Engineer: The target is the RNase III domain of Ribonuclease 3 from Syntrophobacter fumaroxidans: LEALQNLLGYRFGDEGLLHRALVHRSYLHENPHLDEKDNETLEFLGDAVLGLAISHFLLEQFPDYNEGELSRLRSAIVNERELTRIAVELNLGEYLLLGKGEEMTGGRRKASLLADSLEALLASIYLDGG

The starting antibody Fv, numbered sequentially along each chain, is: VH: QVQLQESGPGLVKPSETLSLTCTVSGFTSFLYVLHWVRQAPGKGLEWLGVIIAGGVTEYNTPFTSRLTISVDTSKNQFSLKLSSVTAADTAVYYCARQVKSHFAHWGQGTLVTVSS VL: EIVLTQSPDFQSVTPKEKVTITCRASQSVSKSLHWYQQKPDQSPKLLIKHASQSASGIPSRFSGSGSGTDFTLTINSLEAEDAATYYCQQLKKDISTFGQGTKLEIK

Predicted structure:
């Protein structure tokens, strides 16, 4: 997890948040004795955090754009393809905690899991630092 | 600290394609607004176009048929291609990063001469 | 297209004098007007953003004013190092234009 924090340029105060962002539900299904939460509710928060951050950025960069123009730009940034690309650049798939079934079906490379994990990671950063 | 550096061939023959790269260091490439500007010798600044996060581009009207701006985010590299060049395209070419709707960071510029 | 017209094109000035450069836009750009300094063989340097806000590290002798179509860059008590070409720039939405430039030389 040191290497991931270096790639992010962010140091967690609560590394438990970083760990949770990387826990896929399949891991907990195969480890039922663990008293842990998966990243699904972090992903839920992360979608809102990402939307807020991107909308704020665009509003600052393009104060003369109308809502439709801003929404078009946000859609070009906030989509599964772009989130997956960023997750791959961070090598995020190598840090995911997956169950064996998910691992065997190539889960570390699945676009949906990568994009979801990136959103969960954004939420964990938000909760850790505001 | 954000740094931008233009690179490419200094000489291009008429009718060929001018191709430049802007390499950016000191910030993440996820959220970018990057512009290209040129300056013919002894002349003023001329805006060419912009590439925005998500790969969205806008070009200055005179260049829409000849100009392509692109990005390779894995390398933090932005590219400019200007086709069918003439002597009028001889200029210093700059890349510039937009921050809060102004050009906060400029490259050093690279001279491209269009000559036989 | 929004055209920016600067005045004067050239001015020879004495140190410690006040210098005023104007920029007129062909249509309103509100406060989306920025000023740059360019010394010979150098990249442009941001001086004033959003018509009147000083950029980081810019000496207090530089100030900007205006809104809409008429804008002014003022240098109070000119120094020798201020000899340069000055450009106004508008950035309305994602499209930009520059004024033709004003060259200042020291007498």
């Amino acid at each position: 997890l040191e290497a991931l924090q270096n790639l992010l340029g962010y140091r967690f105060g609560d590394e438990g948040l970083l760990h949770r962002a990387l826990v896929h539900r399949s891991y907990l299904h195969e480890n039922p004795h663990l008293d842990e939460k998966d990243n699904e509710t972090l992903e839920f928060l992360g979608d809102a955090v990402l939307g807020l951050a991107i909308s704020h950025f665009l509003l600052e960069q393009f104060p003369d754009y109308n809502e439709g123009e801003l929404s078009r730009l946000r859609s070009a940034i906030v989509n599964e393809r772009e989130l997956t690309r960023i997750a791959v650049e961070l090598n995020l798939g190598e840090y995911l905690l997956l169950g064996k079934g998910e691992e065997m079906t190539g889960g570390r490379r699945k676009a949906s899991l990568l994009a979801d994990s990136l959103e969960a990671l954004l939420a964990s950063i938000y909760l850790d630092g505001g | 600290q954000v740094q931008l550096q233009e690179s490419g061939p200094g000489l291009v023959k008429p009718s060929e394609t001018l191709s430049l790269t802007c390499t950016v260091s000191g910030f993440t490439s996820f959220l970018y607004v990057l512009h290209w500007v040129r300056q013919a010798p002894g002349k003023g600044l001329e805006w060419l176009g912009v590439i925005i996060a998500g790969g969205v581009t806008e070009y200055n009207t005179p260049f829409t048929s000849r100009l392509t701006i692109s990005v390779d985010t894995s390398k933090n590299q932005f590219s400019l291609k200007l086709s069918s060049v003439t002597a009028a395209d001889t200029a210093v070419y700059y890349c510039a990063r937009q921050v809060k709707s102004h050009f906060a960071h400029w490259g050093q510029g690279t001279l491209v001469t269009v000559s036989s | 297209e929004i055209v920016l017209t600067q005045s004067p094109d050239f001015q020879s000035v004495t140190p410690k004098e006040k210098v005023t450069i104007t920029c007129r836009a062909s249509q309103s750009v509100s406060k989306s007007l920025h000023w740059y300094q360019q010394k010979p063989d150098q990249s442009p340097k941001l001086l004033i953003k959003h018509a009147s806000q000083s950029a980081s590290g810019i000496p207090s002798r530089f100030s900007g004013s205006g809104s809409g179509t008429d804008f002014t860059l003022t240098i109070n008590s000119l120094e020798a190092e201020d000899a340069a070409t000055y450009y106004c720039q508008q950035l309305k939405k994602d499209i930009s234009t520059f004024g033709q430039g004003t060259k200042l030389e020291i007498k």

Analyst: Every structure and change in binding described here is a computed prediction, not a measurement.

Engineer: Is binding lower or higher after heavy-chain E58N with light-chain D94G?

Analyst: Higher, as predicted, so this candidate becomes the baseline. Heavy-chain Glu58 has no lasting contact, whereas Asn58 hydrogen-bonds to target Tyr65. Light-chain Gly94 gives up the aspartate's hydrogen bond to that tyrosine and most of its packing on target Phe62 and Tyr65, while light-chain Lys93 gains a bond to the target Asp64 backbone. Neither swap can be credited alone.

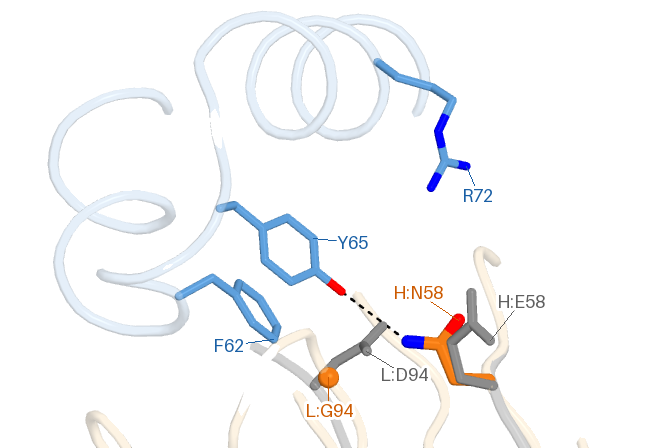
Light-chain D94G and heavy-chain E58N, with old side chains gray, new ones orange, and target Phe62, Tyr65 and Arg72 blue. In every panel, a dashed line is a polar contact in that particular model; a bond that most other predictions lack is treated as absent in the text.

Engineer: Weaker or stronger: the binder with heavy-chain G54A?

Analyst: Weaker in the prediction. Glycine only grazes target Ala76 and Ile77, while alanine rests against both and Glu82, and heavy-chain Ser74 meets target Glu89. The added contacts don't explain the loss; perhaps this loop needs glycine's backbone freedom.

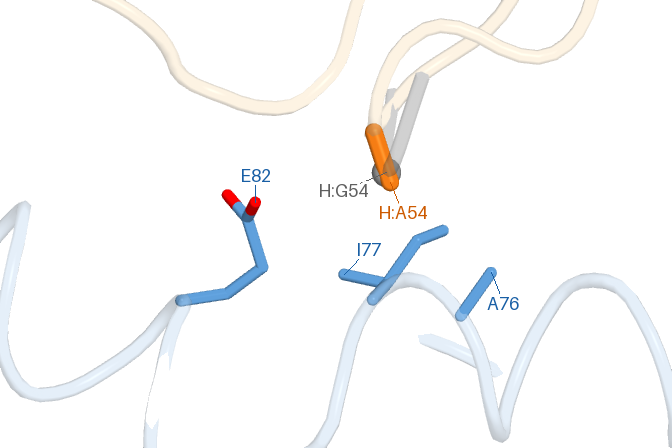
Heavy-chain G54A beside target Ala76, Ile77 and Glu82.

Engineer: Does heavy-chain L31V/K100Y improve complementarity at the interface?

Analyst: No, predicted binding worsens sharply. In the baseline, heavy-chain Leu31 sits against hydrophobic target Ile54, Phe57 and Ile77, and heavy-chain Lys100 lies on target Glu60 with its backbone bonded to Gln61. The candidate cannot be placed reliably, so valine's shorter reach and the lost positive charge are only possible causes.

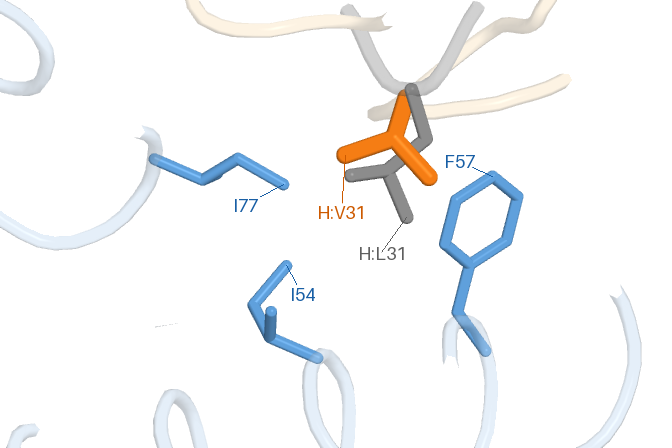
Heavy-chain L31V with target Ile54, Phe57 and Ile77.

Engineer: Is binding lower or higher after heavy-chain N58E/S101G?

Analyst: Higher in the model, and both swaps enter the baseline. Heavy-chain Ser101 hardly reaches target Gln61, but Gly101 hydrogen-bonds to it through its backbone, as heavy-chain Gln98 now does too. At target Asp64, a bond from light-chain Ser32 appears and one from the light-chain Lys93 backbone goes. Restoring heavy-chain Glu58 removes the bond to target Tyr65, which therefore seems dispensable. Glycine may let the loop settle closer, though its effect isn't isolated.

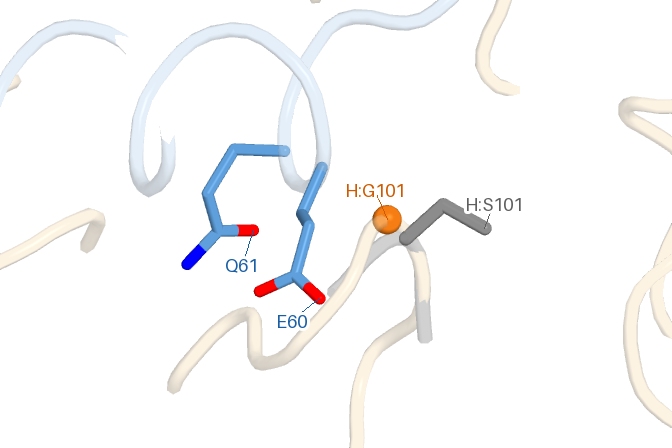
Heavy-chain S101G near target Glu60 and Gln61.

Engineer: Weaker or stronger with heavy-chain V33Y/I52L?

Analyst: Predicted to be much weaker. Heavy-chain Val33 fits against target Phe57, Gln61 and Phe62, and heavy-chain Ile52 against target Phe62 and Leu73. No trustworthy arrangement emerges for the candidate. That snug patch may not accept a large ring, different branching, or both.

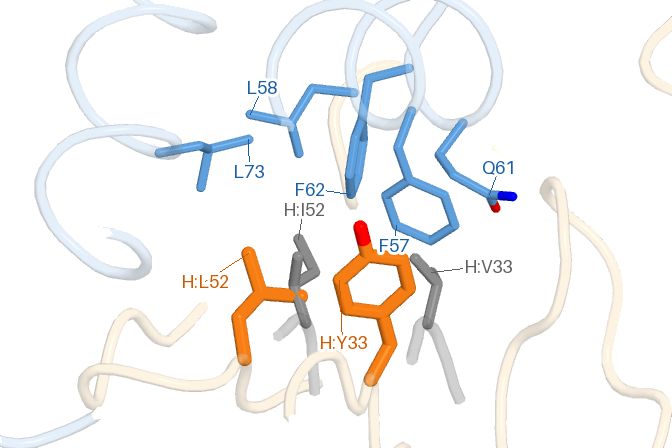
Heavy-chain V33Y/I52L among target Phe57, Gln61, Phe62 and Leu73.

Engineer: Does light-chain K93R improve the fit?

Analyst: No, computed binding is essentially unchanged, and lysine stays. Arginine keeps the salt bridge to target Glu69 and the hydrogen bonds with Asp64 and Tyr65, so either long cation seems to serve. Its packing on target Asp64 lapses, as does that of heavy-chain Phe30 on target Ile77.

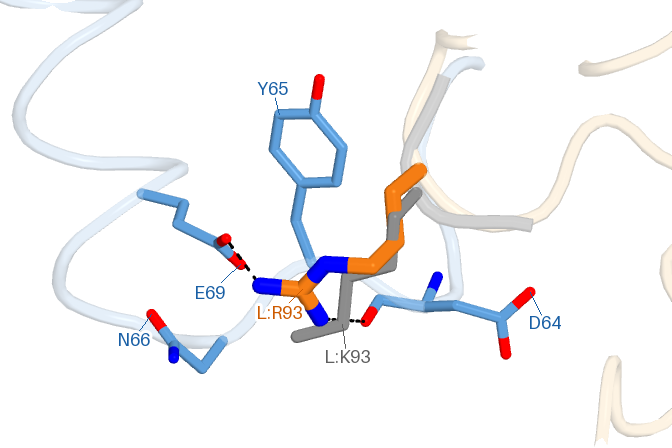
Light-chain K93R with target Asp64, Tyr65 and Glu69.

Engineer: Is binding lower or higher after heavy-chain G101E with light-chain S32I?

Analyst: Lower, by prediction. Heavy-chain Glu101 leans on target Pro63, and the backbone bonds from heavy-chain positions 98 and 101 to target Gln61 disappear. Light-chain Ile32 lacks the hydroxyl that bonds to target Asp64. Light-chain Lys92 also leaves that aspartate, although the Lys93 backbone next to it gains a bond there. Either swap could be responsible.

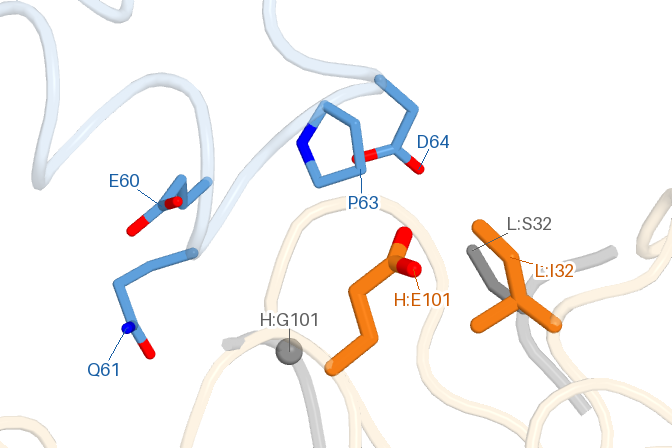
Heavy-chain G101E and light-chain S32I with target Gln61, Pro63 and Asp64.

Engineer: Weaker or stronger: the binder with heavy-chain K100H?

Analyst: Weaker, as modelled. The backbone bond to target Gln61 survives, while target Asp64 loses its bond to light-chain Ser32 and gains one to the light-chain Lys93 backbone. A flexible, positive lysine plausibly suits nearby target Glu60 better than a mostly neutral ring does.

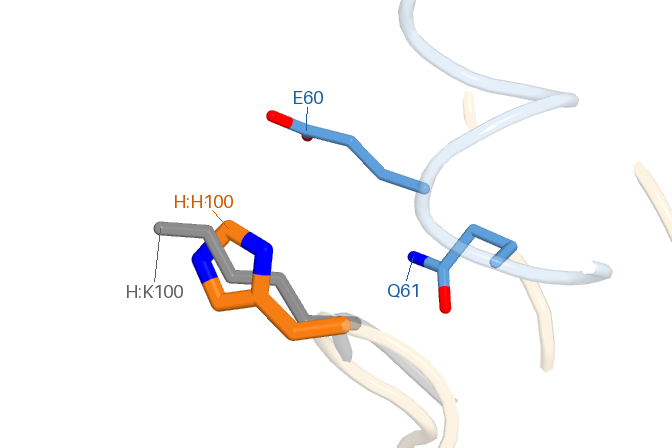
Heavy-chain K100H beside target Glu60 and Gln61.

Engineer: Does heavy-chain Q98V with light-chain S32K improve complementarity?

Analyst: No, binding is expected to worsen greatly. Heavy-chain Gln98 hydrogen-bonds to both the side chain and backbone of target Gln61, which valine's side chain cannot do. The other swap replaces the serine bonded to target Asp64. With no dependable model of this complex, the new contacts are unknown, and the two effects can't be separated.

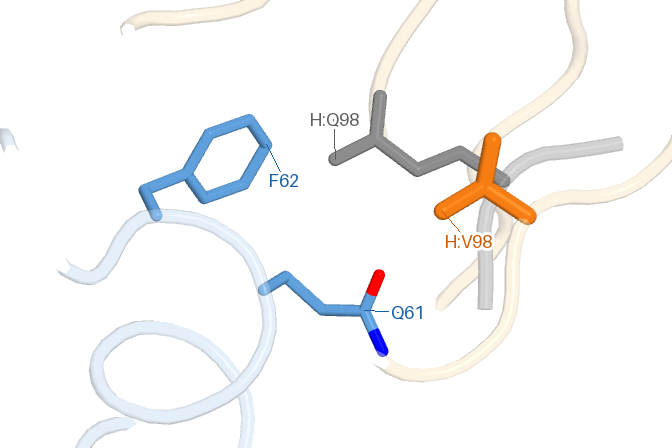
Heavy-chain Q98V with target Gln61 and Phe62.

Engineer: Is binding lower or higher after heavy-chain G54Q/K100V?

Analyst: Far lower in the prediction, with the binder's placement left uncertain. Glutamine adds bulk where glycine just brushes target Ala76, Ile77 and Glu82. Valine removes a charge and puts branching beside the backbone that bonds to target Gln61. Both positions have already resisted single swaps, so both may contribute.

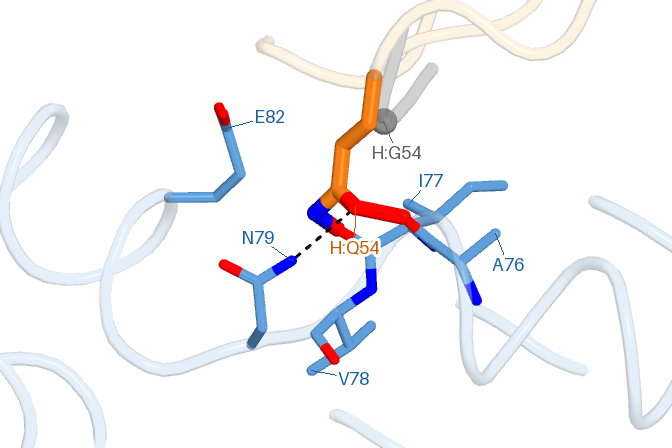
Heavy-chain G54Q near target Ala76, Ile77 and Glu82.

Engineer: Weaker or stronger with heavy-chain G54L alone?

Analyst: Computed to be weaker. Leucine reaches target Ile77 and Ile86, and its backbone bonds to Arg85. Heavy-chain Val56 also gains packing, but heavy-chain Phe30 comes away from target Ile54, Ile77 and Ile86, and heavy-chain Asp72 nears the like-charged target Glu89. A side chain here seems to shift the binder, costing more than it adds.

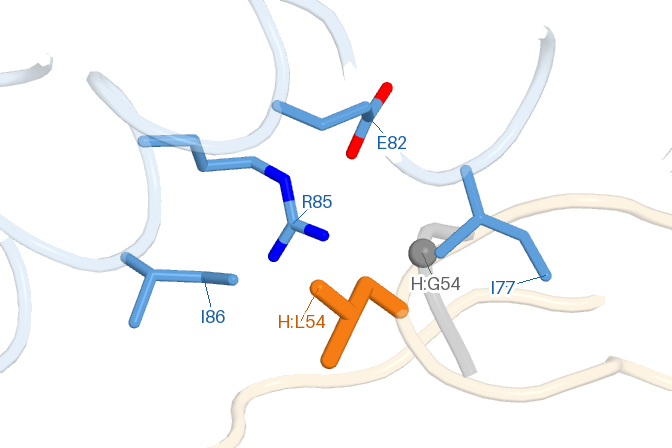
Heavy-chain G54L, with the old binder laid onto the new pose, beside target Ile77, Glu82, Arg85 and Ile86.

Engineer: Does light-chain K92H improve complementarity?

Analyst: Yes, predicted binding improves, and this is the new baseline. Lysine merely rests on target Asp64, whereas histidine also hydrogen-bonds to it. The backbone bond to target Tyr65 passes from light-chain Lys93 to Gly94, and heavy-chain Phe30 loses touch with target Ile54 and Ile77. A well-aimed hydrogen bond may matter more here than a nearby opposite charge.

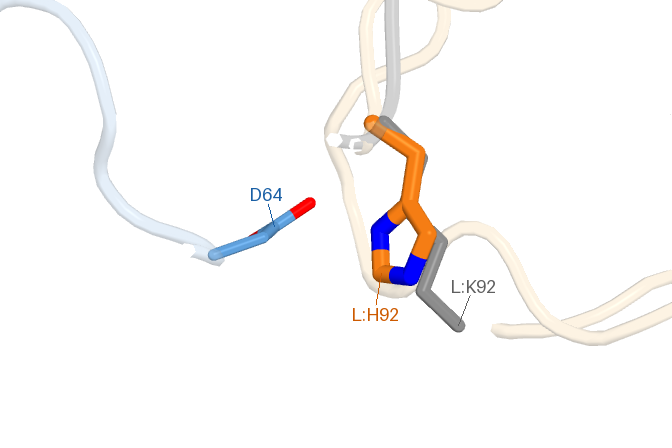
Light-chain K92H with target Asp64.

Engineer: Is binding lower or higher after heavy-chain L31P/G101A?

Analyst: Much lower, as modelled. Proline keeps target Phe57 but loses leucine's contacts with Ile54 and Ile77, though heavy-chain Phe30 regains the latter. Alanine retains the backbone bond to target Gln61 and presses on it and Pro63. Light-chain Ser32 and Gly94 lose their bonds to target Asp64 and Tyr65. Poorer hydrophobic coverage is a plausible cause, but the alanine may share the blame.

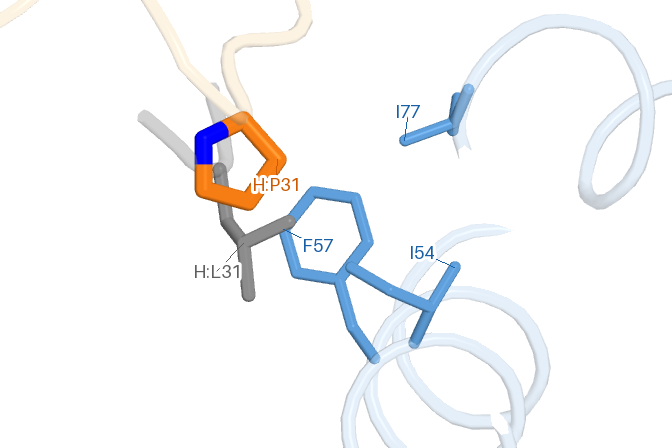
Heavy-chain L31P beside target Ile54, Phe57 and Ile77.

Engineer: Weaker or stronger: the binder with light-chain L33F/H92L?

Analyst: Weaker, by prediction. Light-chain position 33 makes no lasting target contact either way. Light-chain Leu92 still touches target Asp64 but cannot supply histidine's hydrogen bond, and the neighbouring bonds to target Asp64 and Tyr65 are lost or rearranged. That suggests the aspartate prefers a polar partner, though the phenylalanine could act indirectly.

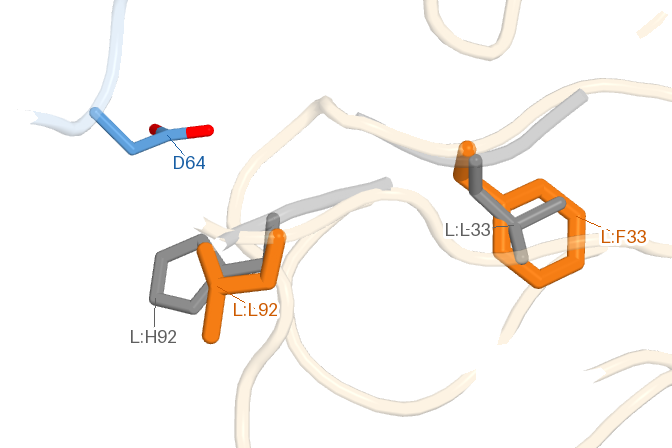
Light-chain L33F/H92L with target Asp64.

Engineer: Does heavy-chain F30D/G101A improve the fit?

Analyst: No, computed binding falls steeply. Heavy-chain Phe30 lies against target Ile86 and Glu89. Aspartate keeps the isoleucine contact and forms a salt bridge with target Arg85, but brings a negative charge close to Glu89. Alanine again presses on target Gln61 and Pro63, and light-chain Gly94 again loses target Tyr65. Repulsion, the extra methyl group, or both could be at fault.

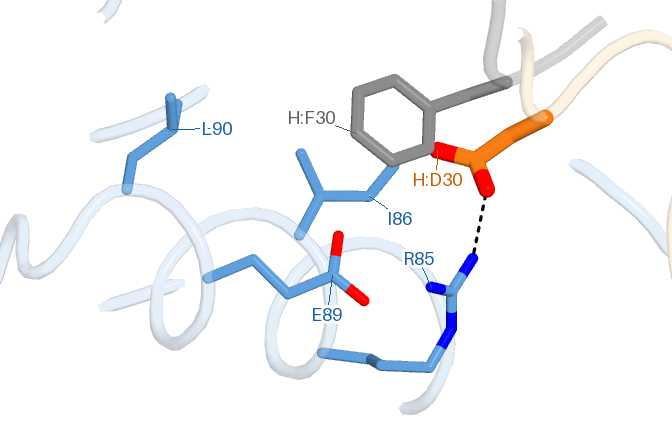
Heavy-chain F30D among target Arg85, Ile86 and Glu89.

Engineer: Is binding lower or higher after heavy-chain F30H with light-chain H92N?

Analyst: Lower in the model. Heavy-chain His30 stays on target Ile86 and hydrogen-bonds to Glu89. Light-chain Asn92 touches target Asp64 without bonding to it, while the light-chain Lys93 backbone gains a bond to target Tyr65. The new bonds apparently don't repay a less hydrophobic ring, the missing histidine bond, or the two together.

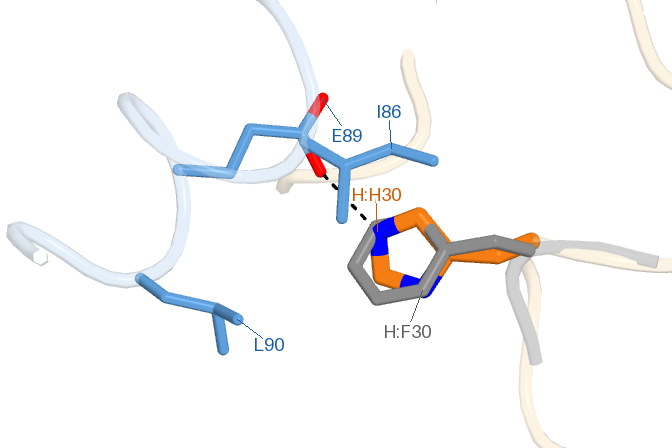
Heavy-chain F30H near target Ile86, Glu89 and Leu90.

Engineer: Weaker or stronger with heavy-chain I52V and light-chain S32R?

Analyst: Expected to be weaker. The shorter valine holds target Phe62 but no longer reaches Leu73. Arginine replaces serine's hydrogen bond to target Asp64 with a salt bridge, while light-chain His92 stops packing there. Light-chain Lys93 gains backbone bonds but loses packing on target Glu69. The cost may lie in the lost hydrophobic contact or in crowding around the aspartate.

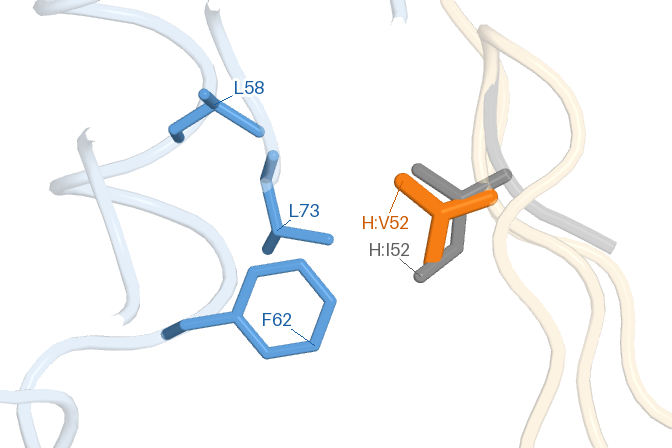
Heavy-chain I52V with target Leu58, Phe62 and Leu73.

Engineer: Which candidate ranks best overall?

Analyst: The one carrying heavy-chain S101G and light-chain K92H/D94G, with heavy-chain Glu58 as it began. Its interface is modelled with confidence, and its predicted binding is far better than the start's: VH: QVQLQESGPGLVKPSETLSLTCTVSGFTSFLYVLHWVRQAPGKGLEWLGVIIAGGVTEYNTPFTSRLTISVDTSKNQFSLKLSSVTAADTAVYYCARQVKGHFAHWGQGTLVTVSS VL: EIVLTQSPDFQSVTPKEKVTITCRASQSVSKSLHWYQQKPDQSPKLLIKHASQSASGIPSRFSGSGSGTDFTLTINSLEAEDAATYYCQQLHKGISTFGQGTKLEIK

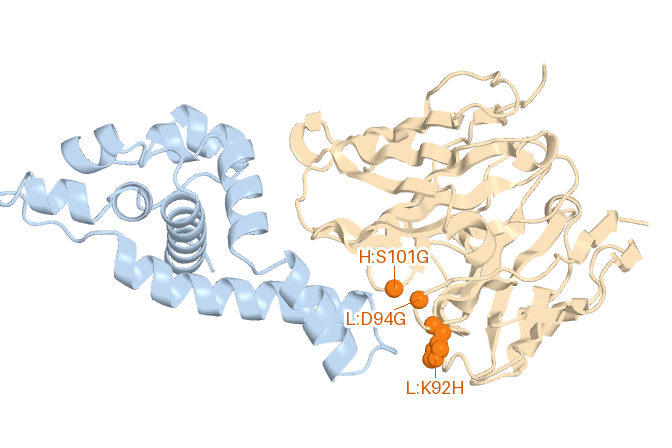
The whole final complex, with the target pale blue, the binder pale orange and side chains that differ from the start as orange spheres.

Engineer: What does this target want from a binder?

Analyst: The predictions favor well-fitted hydrophobic side chains over its helices: heavy-chain Leu31 on target Ile54, Phe57 and Ile77, heavy-chain Val33 and Ile52 around target Phe62 and Leu73, and heavy-chain Phe30 on target Ile86. Target Gln61 is served by hydrogen bonds from heavy-chain Gln98 and the backbones of Lys100 and Gly101.

Along the target loop, they favor light-chain Ser32 and His92 as hydrogen-bond partners for target Asp64, and light-chain Gly94 with its backbone at target Tyr65. Lysine or arginine at light-chain position 93 pairs with nearby target Glu69.

They disfavor adding a side chain at heavy-chain Gly54 or replacing heavy-chain Lys100. On the less certain evidence of paired swaps, they also disfavor enlarging heavy-chain Gly101, reshaping the hydrophobic residues or making them polar, and removing the bonds to target Gln61 and Asp64. A new contact or salt bridge has to be weighed against what it displaces.